User: The target is a ubiquitin-like domain-containing protein from a bony vertebrate, and the binder is a 63-residue minibinder.

Target: MQLTVKFLTGEHYAFSVNPSMTVTELKSQIEQKTGVSKCQQKMAVQQNGHTMELEDRRRLSDYNISEQSTVMLVVKEEQPMQIFLKNDKGVTHTYTVHPSETVRNFKEKVQQQERVPIDQQRLVYEGKQLEDGHKLCDYNIQPESTIFLLLRLRGGSSSY

Starting binder: SSLQRMAKAIRENRRRSAKMFRRMIRMFKHLGDRAMHREAKRRLALLFRLAREGLRGIRRSMQ

Predicted starting complex, target first:
């Protein structure tokens, strides 16, 4: 089915979707078409004069969306946030980051501040290791929360 | 709440977008581009209409 997404600024786009699709998957299609980061997308649908926000983990079917529905998209202003890093020596430092910043870019900041080469960094947030190719907001990192720096063992061989 | 944060996001986006459209209105008036001046005014009016509709729906949902 085709779903219309309308930006607050008046632009609107149509997307081919199915009811089992998650809100996160829809946000990925919007990012591919418009360039707007998933982390900055806030979406709502109006039904019978009432507004429901589309939550990332829910499916479109949870909202009874039809081709007659219009989804409003608001591009959220990204604000920098402060987070804490507890390094391998137990010392805590403050970092200013953007939520849409890549894990790789954050590791570069950590290398500069902590003097730990990127290839030795193991960053852990709430039991999850932060991987290159993702953004900080993909891990739902909150302002003033703590990321832990652990060291990787040296000497793993390269593989293709 | 989630709806309160959405309403805040609407107001912030409206503020930023209105600044942009007002700048465009001044620029195209100065350049004498009547077609683009009229379009920028239309976009500003549309922005406020869409924001009002969104905020009204949120207020209704929070009652």
């Amino acid at each position: 089915m085709q779903l219309t997404v309308k930006f607050l600024t008046g632009e609107h786009y149509a997307f081919s979707v199915n009811p089992s699709m998650t809100v996160t998957e829809l946000k990925s299609q919007i990012e591919q078409k418009t360039g707007v980061s998933k982390c900055q997308q806030k979406m709502a649908v109006q039904q019978n004069g009432h507004t429901m926000e589309l939550e990332d983990r829910r499916r479109l079917s949870d909202y009874n969306i039809s081709e007659q529905s219009t989804v409003m998209l608001v591009v959220k202003e990204e604000q920098p946030m402060q987070i804490f890093l507890k390094n391998d020596k137990g010392v805590t430092h403050t970092y200013t980051v953007h939520p849409s910043e890549t894990v790789r870019n954050f590791k570069e900041k950590v290398q500069q501040q902590e003097r730990v080469p990127i290839d030795q960094q193991r960053l852990v947030y709430e039991g999850k290791q932060l991987e290159d190719g993702h953004k900080l907001c993909d891990y739902n990192i909150q302002p003033e929360s703590t990321i832990f720096l652990l060291l990787r063992l040296r000497g793993g061989s390269s593989s293709y | 709440s989630s709806l309160q944060r959405m309403a805040k996001a609407i107001r912030e986006n409206r503020r930023r977008s209105a600044k942009m459209f007002r700048r465009m209105i001044r620029m195209f008036k100065h350049l004498g581009d009547r077609a683009m001046h009229r379009e920028a005014k239309r976009r500003l009016a549309l922005l406020f209409r869409l924001a009002r509709e969104g905020l009204r729906g949120i207020r209704r949902s929070m009652q």

Where does the binder sit?

Advisor: Its two helices lie against target strands carrying K6, K42 to A44, T51, E53 and M72 to V75, and against loop residues including L8, T9 and E77. All structures and binding effects here are computed predictions, not measurements.

User: Is the target predicted to be bound less tightly after G54→W?

Advisor: No, far more tightly. Glycine in the binder's second helix only grazes target Q46 and M72, whereas tryptophan lies against F7, L8, M72, L73 and V74. Its broad ring probably covers hydrophobic surface that glycine leaves bare. This variant becomes the best design so far, and each new variant is built on and compared with whichever design holds that place.

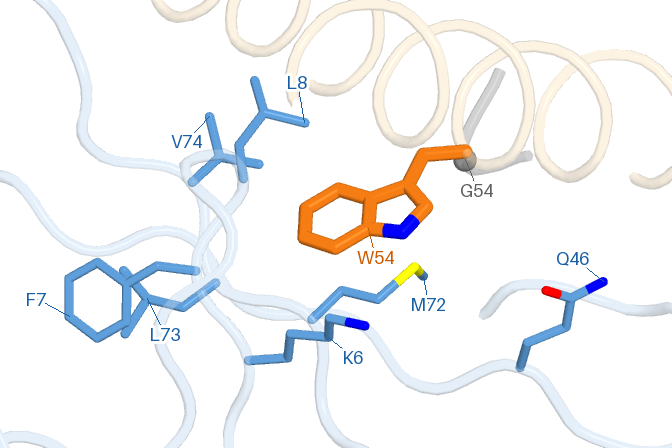
G54→W near target F7, L8, M72 and V74, with the old residue gray, the new one orange and target residues blue. Throughout, dashed lines are the polar contacts of just the one model drawn; a bond that most other predictions lack is treated as absent in the text.

User: Which label fits the prediction for N13→F: beneficial, detrimental or neutral?

Advisor: Detrimental. In the first helix, asparagine touches target L8 and V74 and hydrogen-bonds to the backbone of V75. Phenylalanine adds contact with T9 but cannot make that bond, which may explain the loss. N13 stays.

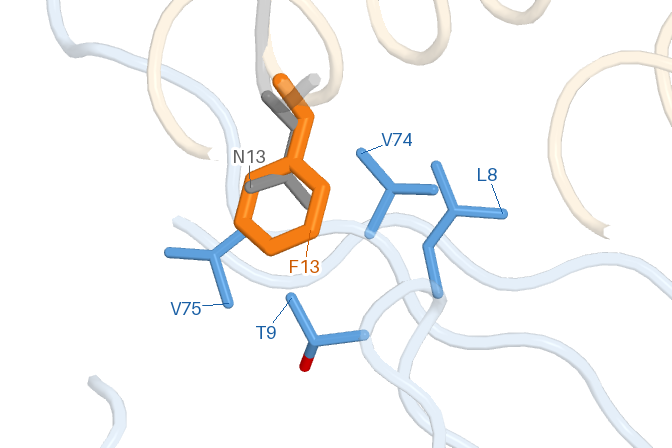
N13→F beside target L8, T9, V74 and V75.

User: Does L3→R weaken or strengthen predicted binding?

Advisor: It weakens it. Leucine, near the start of the first helix, brushes target T51, while arginine finds no lasting partner. Binder W54 also loses touch with target F7 and L8, so the cost may be indirect. L3 stays.

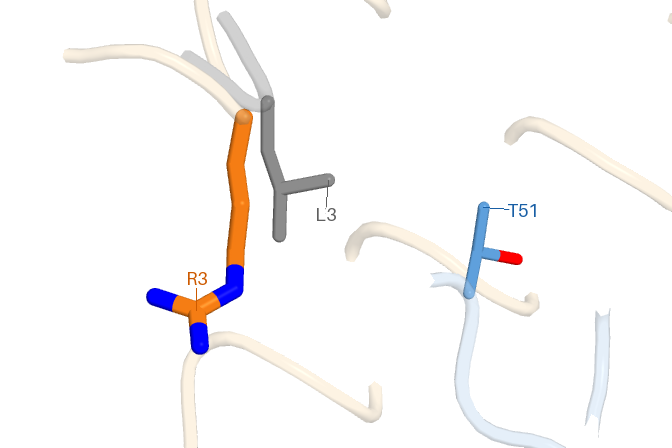
L3→R near target T51.

User: S61→K would impair predicted recognition of the target. True?

Advisor: True. Serine, near the end of the second helix, rests against target T51 and hydrogen-bonds to its backbone. Lysine only skims H50 and T51, suggesting that a short hydroxyl side chain suits this close approach better. S61 stays.

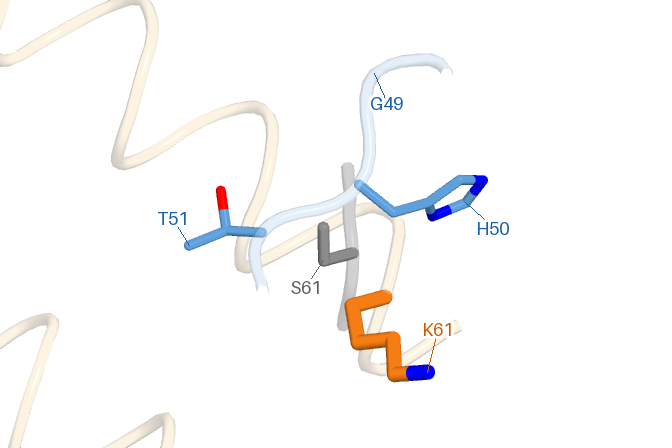
S61→K beside target G49, H50 and T51.

User: Is the target expected to be held less tightly after W54→S?

Advisor: Yes, far less tightly. Tryptophan's spread across target F7, L8 and M72 to V74 shrinks to a faint touch on M72. Small, polar serine presumably cannot cover that patch, and W54 is kept.

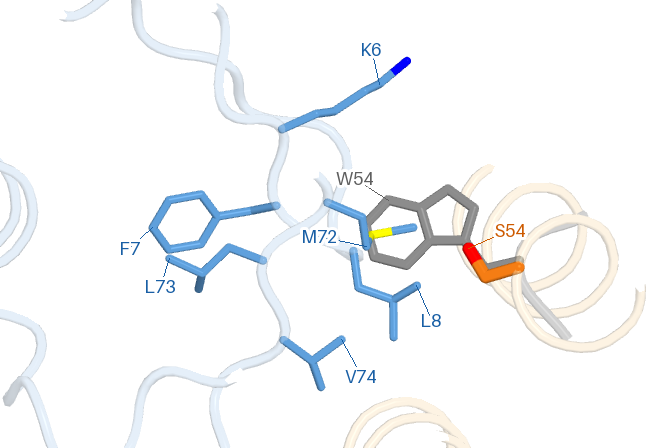
W54→S with target F7, L8, M72, L73 and V74.

User: Is L50→F predicted to be beneficial, detrimental or neutral?

Advisor: Detrimental. Leucine in the second helix meets target K6 and L8, but phenylalanine keeps only L8. Binder W54, one turn away, loses target F7 and L8, so the new ring may be displacing it. L50 stays.

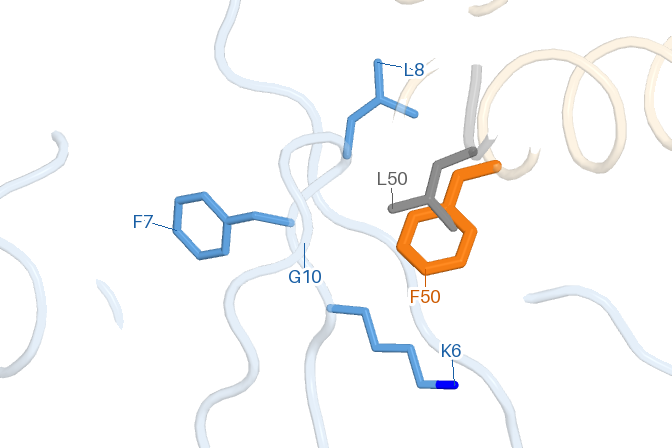
L50→F beside target K6, F7, L8 and G10.

User: Does M6→F + W54→G weaken or strengthen modelled binding?

Advisor: It weakens it. In the first helix, phenylalanine keeps methionine's contacts with target K42, M43, A44 and V74 and adds E53 and M72. Glycine, though, gives up tryptophan's hydrophobic patch. That is the likelier cause, given the first variant, and neither edit is kept.

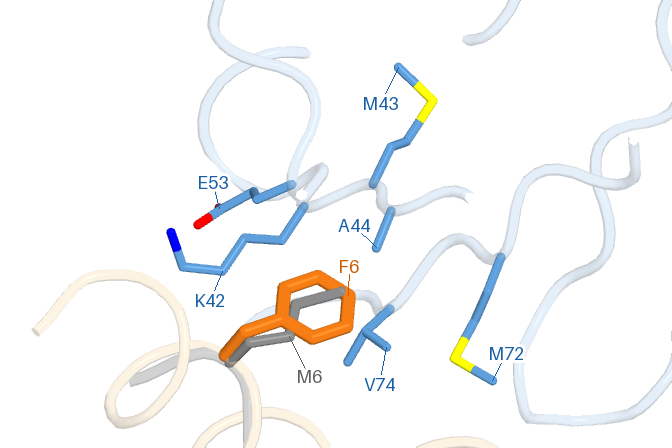
M6→F with target K42, M43, A44, E53, M72 and V74.

User: S17→Q + L47→I is expected to impair recognition. True?

Advisor: True, and severely. Glutamine in the first helix reaches target T9 more fully than serine does, but isoleucine in the second loses leucine's close contact with target L8. The salt bridge from binder R43 to target E11 also goes. Isoleucine branches nearer the backbone and may fit poorly, though the two effects cannot be separated. Both edits are dropped.

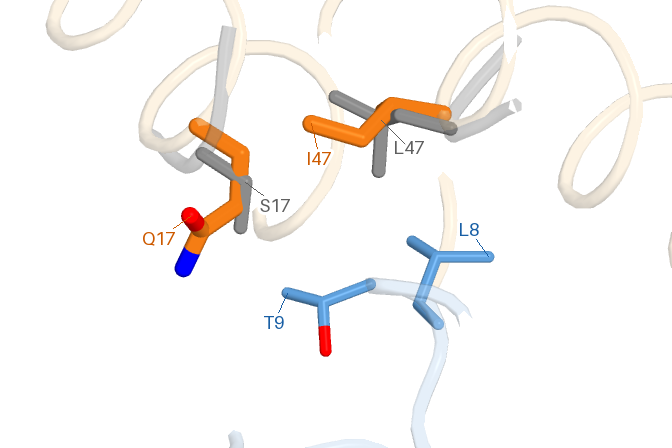
L47→I and S17→Q beside target L8 and T9.

User: Is predicted binding less tight after N13→Q?

Advisor: No, it is tighter. Glutamine keeps asparagine's contacts with target L8 and V74 and the hydrogen bond to the V75 backbone, and now also rests against V75. One extra methylene seems to improve the fit while preserving the amide. Elsewhere, binder L3 settles against target T51 and W54 reaches target K6. This is now the best design so far.

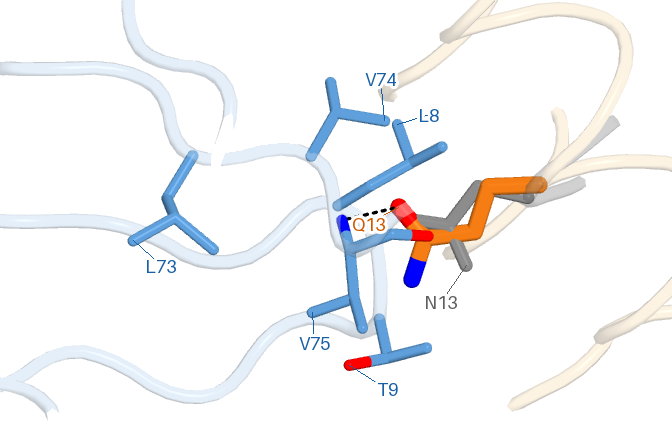
N13→Q with target L8, V74 and V75.

User: How would you label the prediction for L47→F: beneficial, detrimental or neutral?

Advisor: Strongly detrimental. Leucine sits against target L8, but with phenylalanine the binder cannot be placed reliably, so there are no new contacts to interpret. The ring may be too bulky beside this loop. L47 stays.

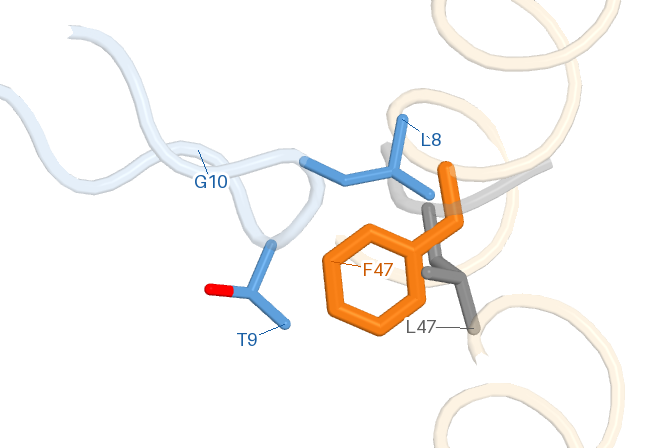
L47→F near target L8, T9 and G10.

User: Does Q13→R weaken or strengthen computed binding?

Advisor: It weakens it greatly. Yet arginine, like glutamine, touches target L8, V74 and V75 and hydrogen-bonds to the V75 backbone, so the local contacts do not explain the drop. A charge may be costly among these nonpolar residues. Q13 stays.

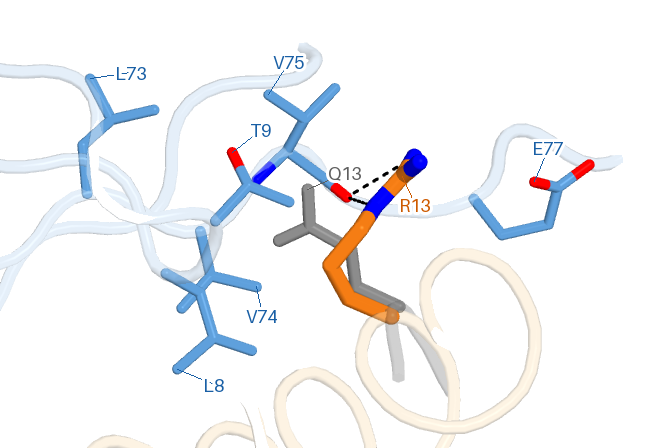
Q13→R with target L8, V74, V75 and E77.

User: L47→P would impair modelled recognition. True?

Advisor: True, by a large margin. Proline hardly reaches target L8, which leucine contacts closely. It also lacks the backbone NH needed for helical hydrogen bonding and may distort the second helix. L47 stays.

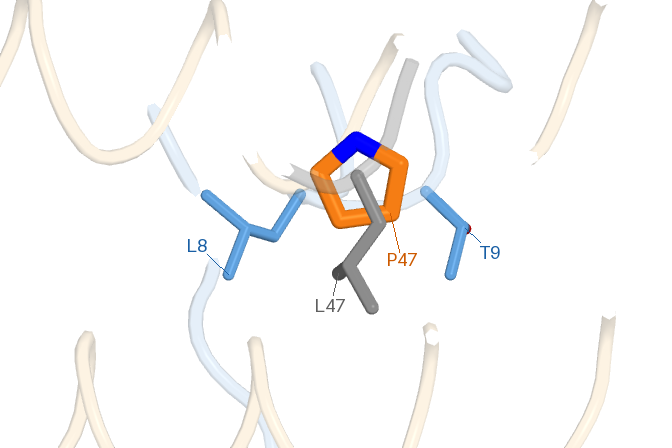
L47→P beside target L8 and T9.

User: Should the target be bound less tightly after L3→D + L46→Y?

Advisor: Yes, far less tightly in the prediction. Aspartate loses most of leucine's contact with target T51. Tyrosine, in the second helix, turns a light touch on target G10 into a firm one and hydrogen-bonds to K6. Those gains come with lost contacts between the first helix and target L8, T9 and V74. Neither edit can be blamed alone, and neither is kept.

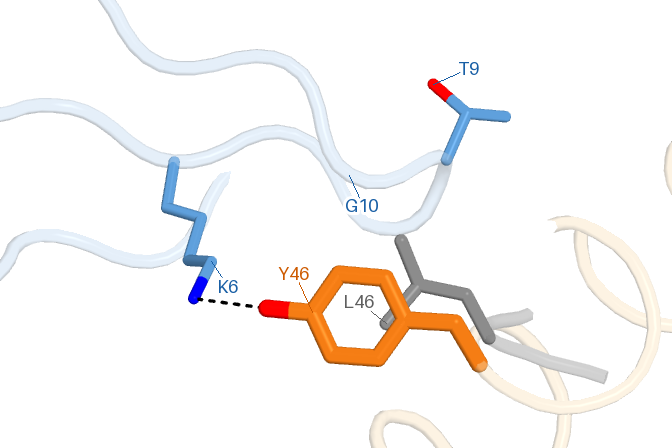
L46→Y with target K6, T9 and G10.

User: Is Q13→I + S61→F beneficial, detrimental or neutral in the model?

Advisor: Strongly detrimental. No dependable binding arrangement emerges. Glutamine and serine hydrogen-bond to the backbones of target V75 and T51, and neither replacement side chain can do so. Losing both anchors is a plausible cause, though each edit's share is unknown. Both are dropped.

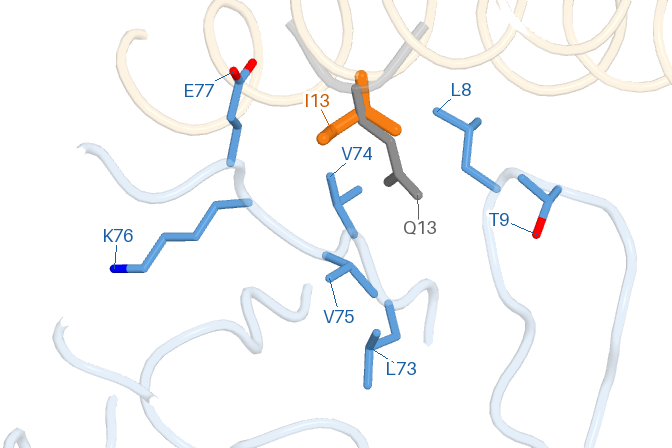
Q13→I near target L8, V74 and V75.

User: Does W54→G alone weaken or strengthen predicted binding?

Advisor: It weakens it. Tryptophan here contacts target K6, F7, L8, M72 and V74, while glycine just grazes M72. Binder I10 picks up contact with M72, but apparently cannot stand in for the ring. W54 stays.

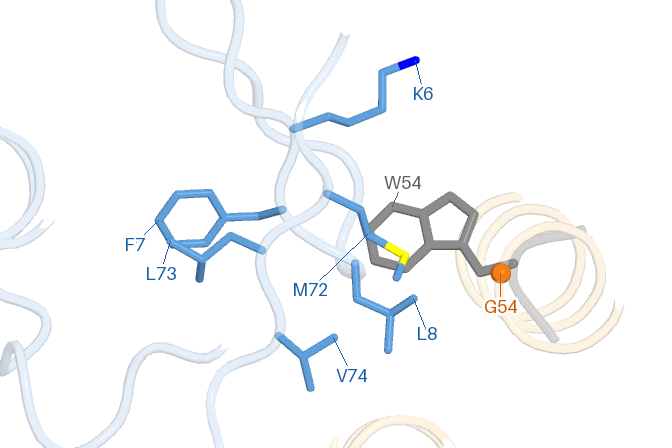
W54→G with target K6, F7, L8, M72 and V74.

User: M6→E is predicted to impair recognition. True?

Advisor: True, and heavily. Methionine lies against target K42, M43, A44 and V74, whereas the glutamate variant has no trustworthy placement. Although target K42 is positive, a carboxylate would face largely nonpolar surface and the nearby target E53, which is probably unfavorable. M6 stays.

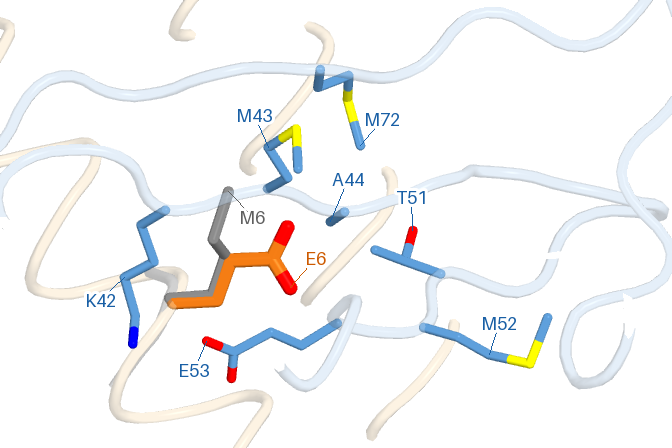
M6→E, laid onto the earlier design's pose, with target K42, M43, A44 and E53.

User: Is the target expected to be bound less tightly after M6→F + G57→L?

Advisor: No, more tightly. Phenylalanine keeps methionine's contacts and adds target E53. In the second helix, leucine trades glycine's backbone hydrogen bond to target T51 for contact with Q46, while binder S61 gains another hydrogen bond to T51. Added nonpolar coverage and leucine's greater helix preference could both help, but neither edit is isolated. The pair is carried forward in the best design so far.

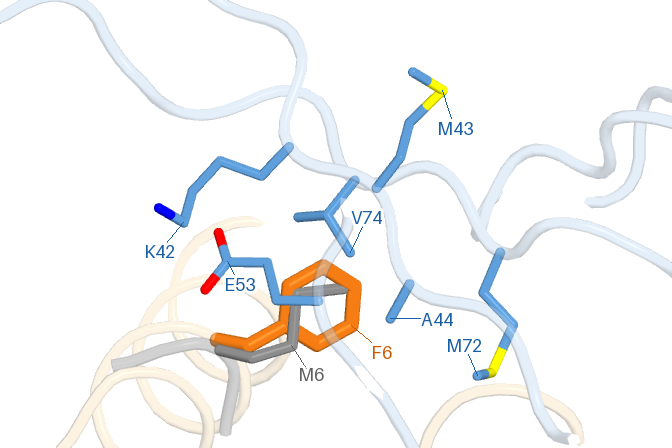
M6→F beside target K42, M43, A44, E53 and V74.

User: Which predicted label suits R5→E + L31→Q: beneficial, detrimental or neutral?

Advisor: Neutral, as the variant fares about the same. Both positions are in the first helix. Arginine and glutamate alike only brush target K42, and neither residue at 31 has a consistent target contact. They probably lie too far out to matter much, and the edits are not kept.

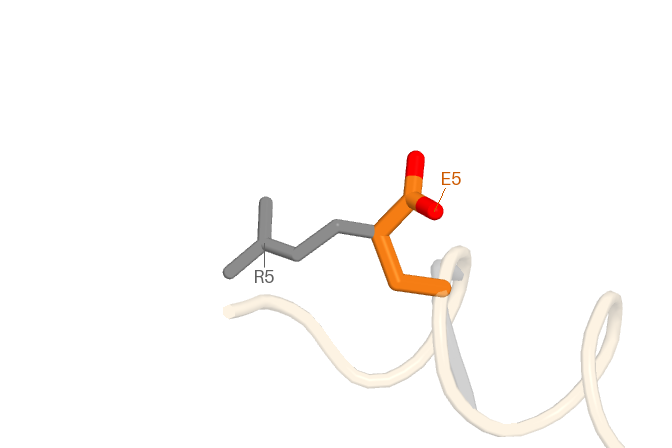
R5→E, with no target residue close enough to be drawn.

User: Which design is best overall?

Advisor: The one carrying M6→F + N13→Q + G54→W + G57→L. It is predicted to bind far better than the starting binder, with a confidently modelled interface.

Final binder: SSLQRFAKAIREQRRRSAKMFRRMIRMFKHLGDRAMHREAKRRLALLFRLAREWLRLIRRSMQ

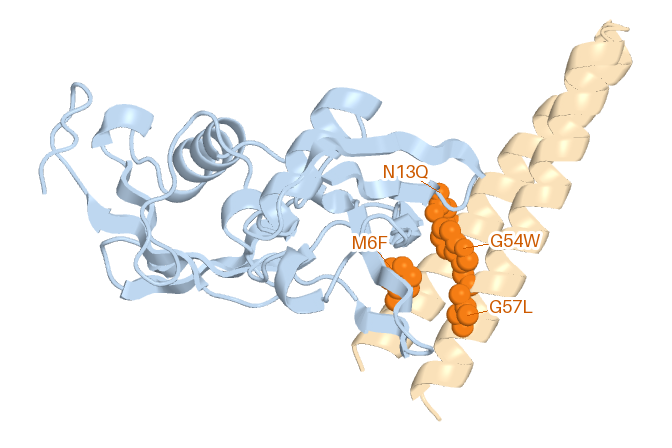
The whole final complex, with the target pale blue, the binder pale orange and side chains that differ from the start as orange spheres.

User: What does this target want from a binder?

Advisor: The predictions favor a hydrophobic center with polar anchors around it. The clearest gain is tryptophan at binder position 54, covering target F7, L8, M72 and V74. Leucines at 47 and 50 suit the surface around target L8. Position 6 favors a large nonpolar side chain against target K42 to A44, with phenylalanine doing well when paired with leucine at 57.

At the edges, the predictions favor glutamine at 13 and serine at 61, hydrogen-bonding to the backbones of target V75 and T51, and keeping leucine at 3. Binder R16 and R43 form salt bridges to target E77 and E11, though neither is tested by an edit.

They argue against small residues at 54, phenylalanine at 13, 47 or 50, proline at 47, glutamate at 6, arginine at 3 or 13, and lysine at 61. Extra bulk appears to pay where it covers bare target surface without disturbing neighboring contacts or removing a polar anchor.